Biochemist: Which surface of the target, a glycosyltransferase family 92 protein from Strongyloidea, does this 64-residue minibinder cover?

The target sequence is MRYVQCCTSTNQLLAPKYRLSHCLSPLYGNGPKWLLFAEFIEHYKLMGVEYFYVYVKDIDDYSRRVLYDYVRTGEIETIFLRTNDRPGADYQFAAIHDCLHRSRHHSRYVIFGDLDERIVLSGTATLSDYVT

The starting binder is RSHYILIIGFDEKPNPPYIKTPDGVKVERKPDGSLVVEMEDEVLELPKGTSKVIIPKEPIERIR

This is the structural model for those sequences.
Amino acid sequence: MRYVQCCTSTNQLLAPKYRLSHCLSPLYGNGPKWLLFAEFIEHYKLMGVEYFYVYVKDIDDYSRRVLYDYVRTGEIETIFLRTNDRPGADYQFAAIHDCLHRSRHHSRYVIFGDLDERIVLSGTATLSDYVT
Amino acid sequence: RSHYILIIGFDEKPNPPYIKTPDGVKVERKPDGSLVVEMEDEVLELPKGTSKVIIPKEPIERIR
């Protein structure tokens, strides 16, 4: 029988890679989203977000290419939701639960929000400072 | 307005947990260490080791 040895468990191997990430509610619908998405990503990067979990239900081809550009730079990860397994399912709720499990050992803090929402802080604080 | 932005922290500080939510949002820590966040139209269970829950009340801009 073969299994994992305990001597590889320095707690540093479990330390989160990122301090602040964003779990974006599923993208859906046929309308173009690339500009709103790019502005969303750049806004949160300025606020100190280091990584994005982007859930996708529906997306137009051009916006999909913009997503993949961000994937190539290592800034986002895309998670495609399969729609045929549960008609009428609450994809936002499923995405939240998936992202909780996906992020909890990968990021110290995580934001859950929608594509059209921006947290705006007064003064010079970043979101990274705000969450501390 | 029925949807909130959530900020969730994991294992940063084991004690005390930091909870900052508006009125109408209830947070209860279960004996197993998980948190249940009860919002107006949904209930969310957060895993053990969640140390921070923040829902900003009104500092959110909506685009357009």

Structural biologist: It pairs with the backbones of two target strands and covers hydrophobic side chains there and on neighbouring helices. Every structure and outcome here is predicted, and none is measured.

Biochemist: Would F10L with R62Y be worth keeping?

Structural biologist: No, predicted binding declines sharply. Binder F10 rests against target L100, R104 and V110, while binder R62 forms salt bridges with target D116 and E117. The variant cannot be placed reliably. Losing the ring, the positive charge or both could be responsible.

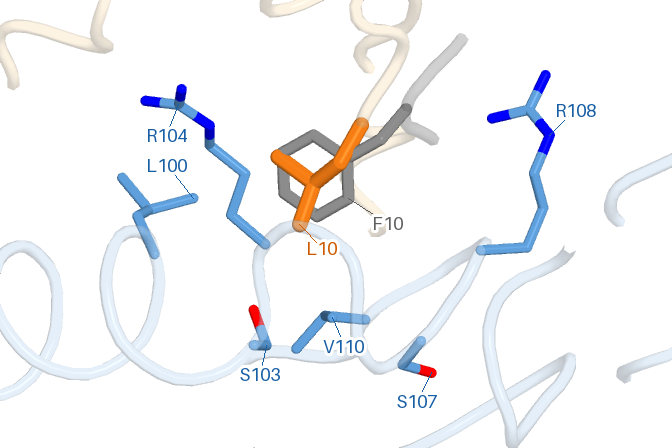
F10L is shown with the old side chain gray, the new one orange, and target residues including L100, R104 and V110 blue. These views use one predicted model apiece and draw its polar contacts as dashes; the description keeps to bonds found in a majority of the models.

Biochemist: Is E12P expected to enhance or reduce affinity?

Structural biologist: It is expected to reduce it. Binder E12 is a loop residue with no stable target contact, and the variant's position is uncertain. Proline may restrict the loop's backbone unfavorably.

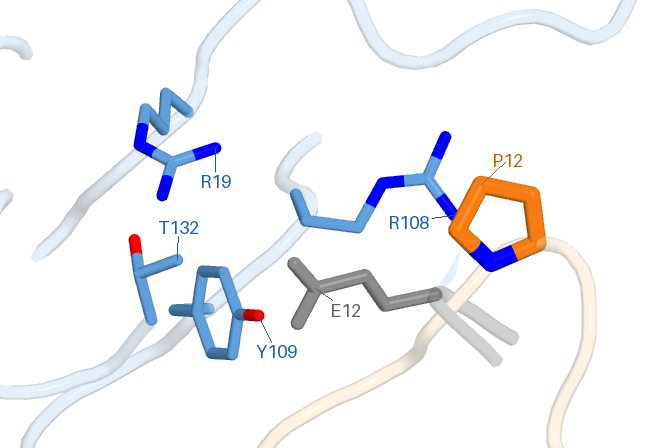
E12P is overlaid on the earlier pose, with target R19, R108, Y109 and T132.

Biochemist: Is L6I likely to hurt the interaction?

Structural biologist: No, it should help greatly, and this becomes the running best. Both residues, in the binder's first strand, make a backbone hydrogen bond with target F112, but only leucine packs against it. The contacts don't explain the gain; perhaps beta-branched isoleucine suits the strand better.

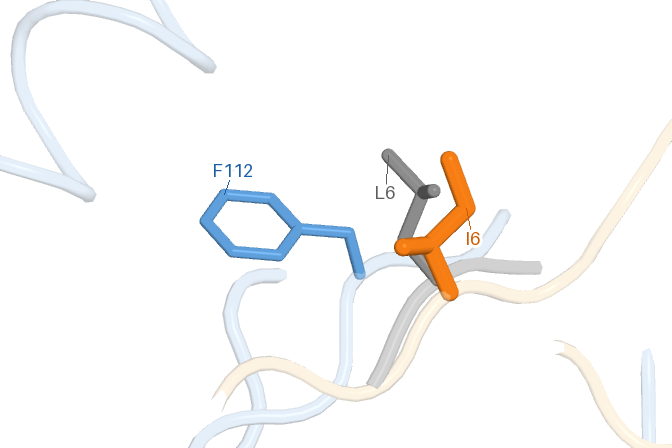
L6I is shown beside target F112.

Biochemist: On that background, does E12D weaken binding?

Structural biologist: No, predicted binding looks unaffected, and it is not carried forward. Neither acidic side chain touches the target consistently, so shortening it probably matters little.

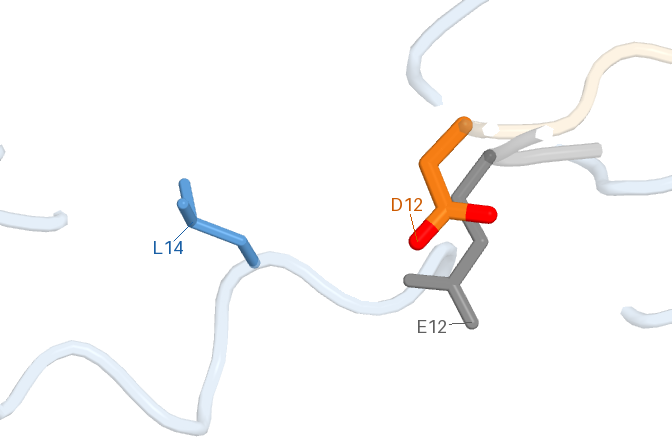
E12D is shown with target L14.

Biochemist: Would D11T be worth adopting?

Structural biologist: No, computed binding falls steeply. In the running best, the binder's loop residue D11 forms a salt bridge with target R108 and a hydrogen bond with target Y109. Neutral threonine only grazes R108, so losing those polar links is the likely cause.

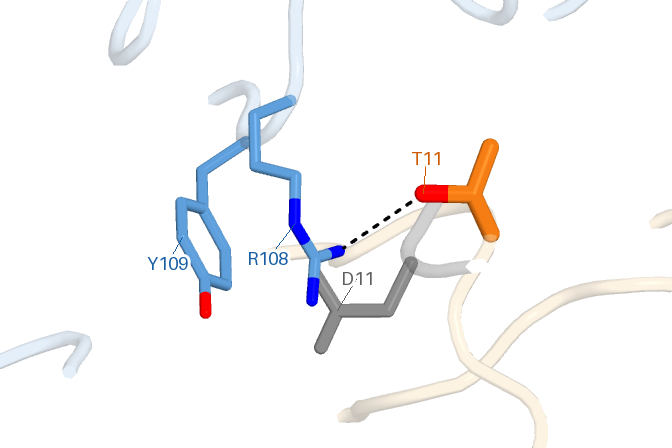
D11T is shown with target R108 and Y109.

Biochemist: Should K13N with P59N raise or lower affinity?

Structural biologist: The pair is expected to raise it, and both join L6I in the running best. Binder position 13 has no lasting contact either way. Binder N59 keeps proline's backbone pairing with target V120, adds another hydrogen bond to that backbone and packs against target L121. That suggests N59 contributes, though this step doesn't isolate it.

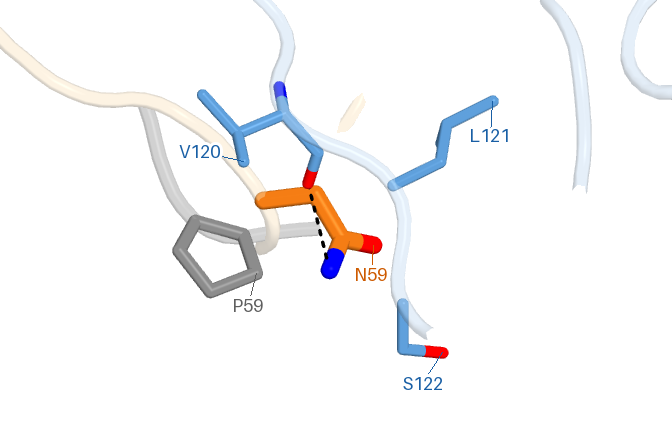
P59N is shown with target V120, L121 and S122.

Biochemist: Are G9S and L44F together likely to hurt?

Structural biologist: Yes, they are predicted to. Both strand positions gain contact: binder S9 hydrogen-bonds to the backbone of target R108 and meets Y109, while binder F44 leans on target I96. However, binder F10 loses its backbone bond to R108 and its packing with target V110, and binder D11 loses its bond to Y109. A side chain in place of glycine may displace that loop.

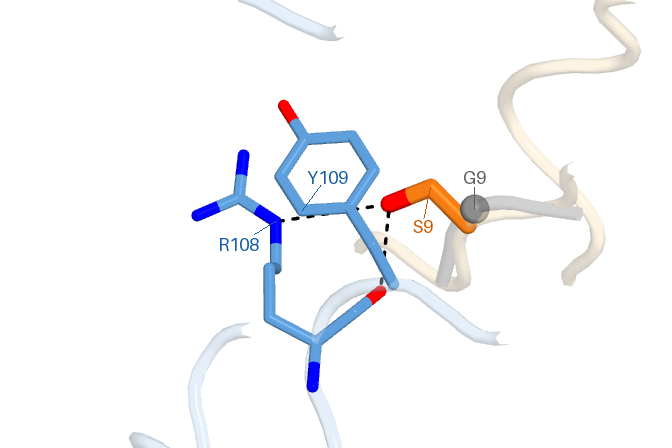
G9S is shown with target R108 and Y109.

Biochemist: Does I6L with I8T weaken binding?

Structural biologist: Yes, considerably, in the predictions. Binder L6 touches target F112 again, and binder T8 keeps isoleucine's contacts with target V110 and F112, but binder I7, F10 and D11 each lose an interaction. Polar threonine may suit this greasy patch poorly, although the reversal at position 6 could also contribute.

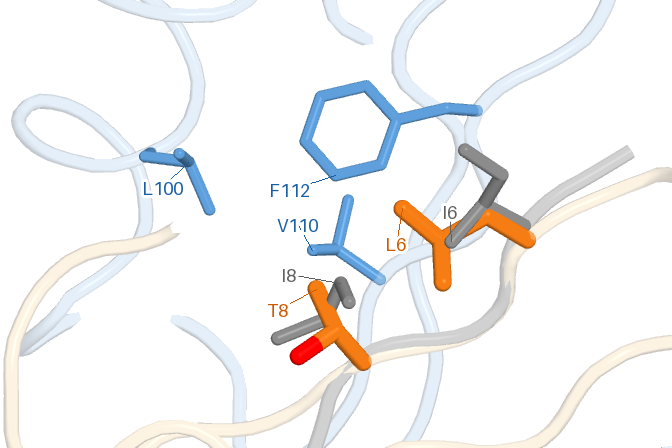
I8T and I6L are shown with target L100, V110 and F112.

Biochemist: Would P47R with E61F be worth keeping?

Structural biologist: No, modelled binding declines greatly. The binder's loop residue P47 nestles against target L100 and R104, whereas arginine merely brushes target H101 and R104, possibly repelled by like charge. Binder F61 retains the strand pairing with target R118 but loses glutamate's packing against target V120. Binder D11 also lets go of target Y109. Either substitution could be at fault.

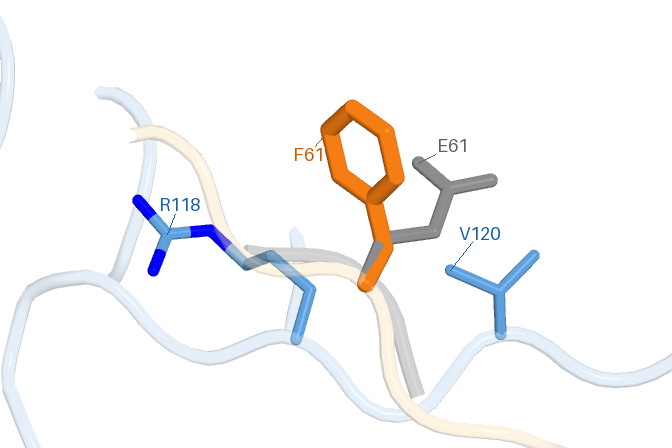
E61F is shown with target R118 and V120.

Biochemist: Is P56L expected to enhance or reduce affinity?

Structural biologist: It is expected to do neither, so the running best stands. Leucine reaches from a binder loop onto target I119 and Y130, which proline hardly touches. Losses elsewhere, including binder I7 against Y130 and binder N59's extra hydrogen bond, may cancel the benefit.

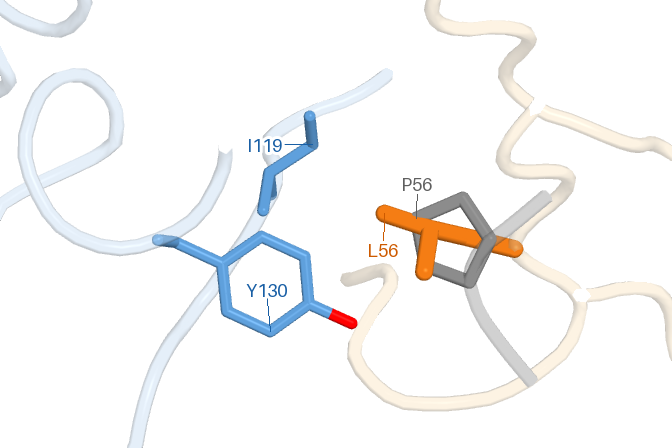
P56L is shown with target I119 and Y130.

Biochemist: Is I5K likely to harm the interaction?

Structural biologist: Yes, the predicted harm is large. Binder I5 lies against target E117 and I119, and with lysine no dependable binding arrangement emerges. Despite the nearby acid, this spot seems to need hydrophobic packing more than an opposite charge.

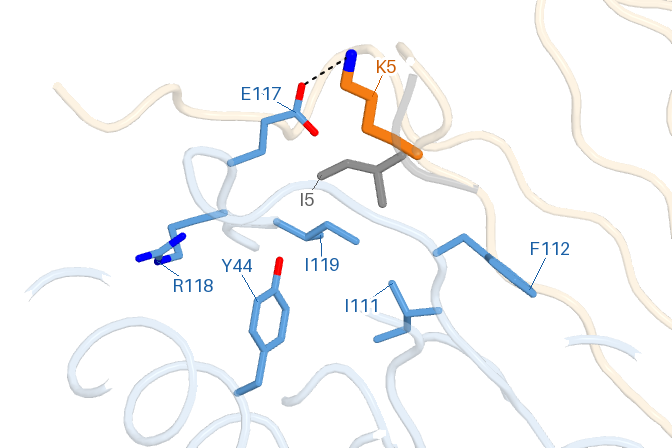
I5K is shown with target residues including I111, E117 and I119.

Biochemist: Does I6L with E61K weaken binding?

Structural biologist: No, computed binding looks unchanged, and neither is kept. Binder positions 6 and 61 retain their backbone bonds to target F112 and R118, though lysine gives up the packing against target V120. Since L6I helps so much earlier, either lysine compensates or isoleucine matters less in this background; the contacts don't say which.

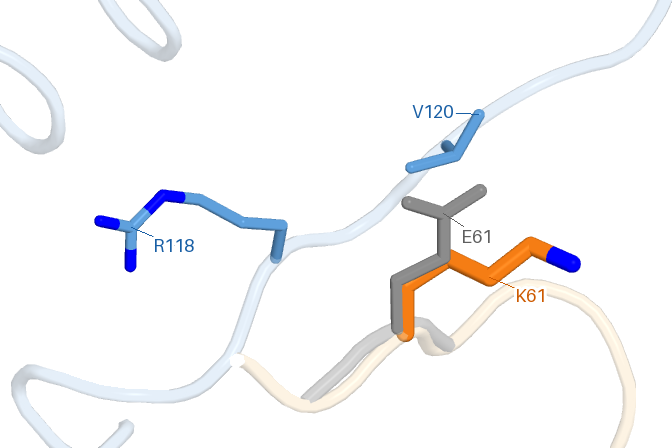
E61K is shown with target R118 and V120.

Biochemist: Would I8F be worth adopting?

Structural biologist: No, predicted binding declines. Binder I8 packs against target F112, and the larger ring also reaches target L100 and V110. Meanwhile binder P47 loses L100, so the ring may be crowding out an existing contact.

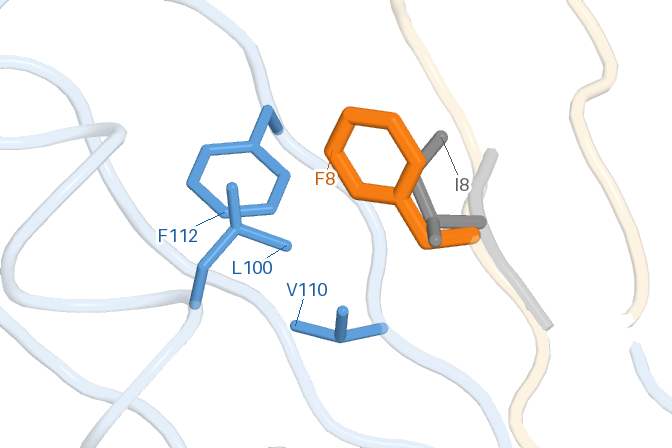
I8F is shown with target L100, V110 and F112.

Biochemist: Should V43S with L44R raise or lower affinity?

Structural biologist: They are expected to lower it sharply. The binder's strand residues V43 and L44 only skim target F93 and I96 in the running best, yet the variant has no trustworthy placement. Polar replacements may suit that hydrophobic helix face poorly, or unsettle the binder's own fold.

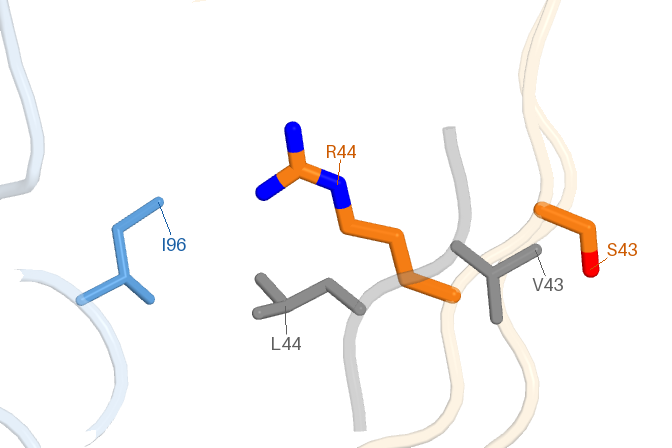
L44R and V43S are shown with target I96.

Biochemist: Is F10Q likely to hurt?

Structural biologist: Yes, it is predicted to. Glutamine keeps the backbone bond to target R108 and adds a hydrogen bond to target S103, but the ring's packing against target R104 and V110 disappears, as does binder D11's hold on target Y109. The new polar bond apparently cannot repay those losses.

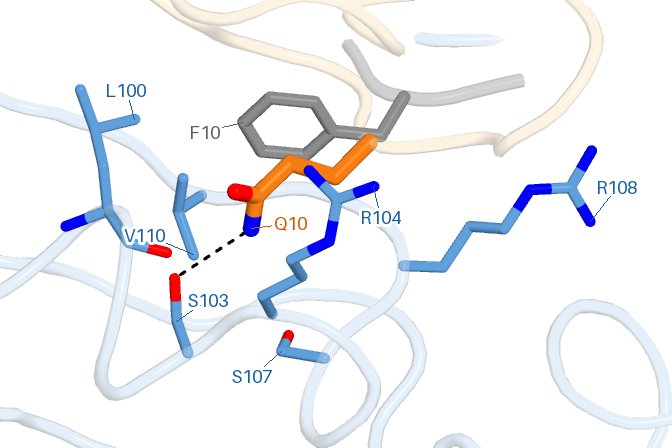
F10Q is shown with target residues including S103, R104, R108 and V110.

Biochemist: Does R1E with P56V weaken binding?

Structural biologist: Yes, modelled binding is much weaker. Binder R1 lightly touches target D114, while glutamate makes no steady contact and may be repelled. Binder V56 packs against target I119 more closely than proline does, but binder D11 loses target Y109. These changes don't clearly explain so large a drop or single out either substitution.

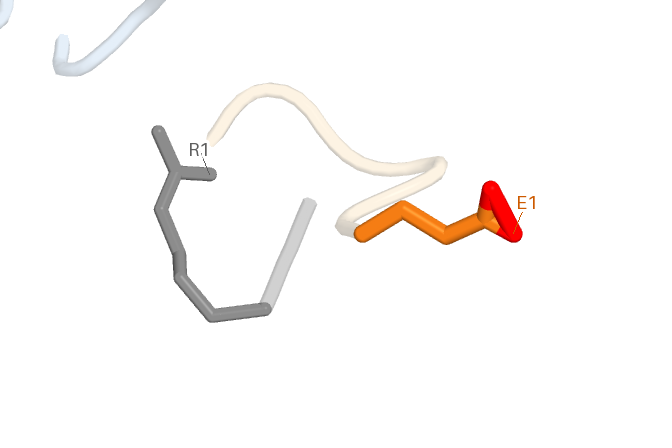
R1E is shown with the old binder laid onto the new pose and no target residue close enough to draw.

Biochemist: Which design comes out best overall?

Structural biologist: The one carrying L6I, K13N and P59N, which has a confidently modelled interface and is predicted to bind far better than the start.

Its sequence is RSHYIIIIGFDENPNPPYIKTPDGVKVERKPDGSLVVEMEDEVLELPKGTSKVIIPKENIERIR

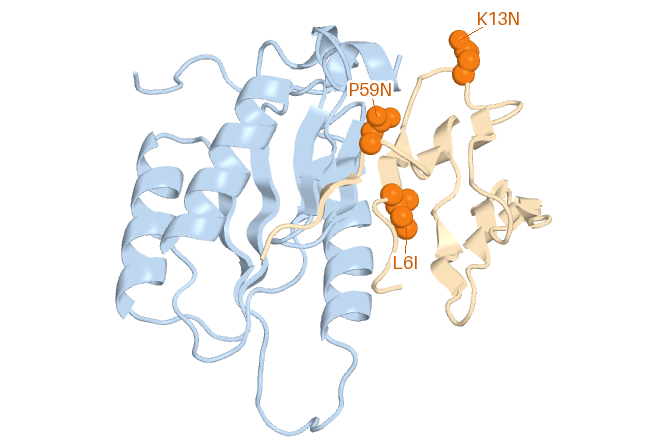
The whole final complex is shown with the target pale blue, the binder pale orange, and the side chains changed by L6I, K13N and P59N as orange spheres.

Biochemist: What does this target want from a binder?

Structural biologist: The predictions favor backbone pairing along two stretches: binder positions 6, 8 and 10 with target F112, V110 and R108, and binder positions 59, 61 and 63 with target V120, R118 and D116. On the binder, they favor isoleucines at 5, 6 and 8, an aromatic ring at 10, and an acid at 11 facing target R108 and Y109. Paired substitutions give more tentative support to glycine at 9, hydrophobic residues at 43 and 44, proline at 47, asparagine at 59 and arginine at 62.

They disfavor lysine at 5, extra bulk at 8 and proline at 12. Added contacts often bring no predicted gain when existing ones are disturbed, especially around binder F10 and D11.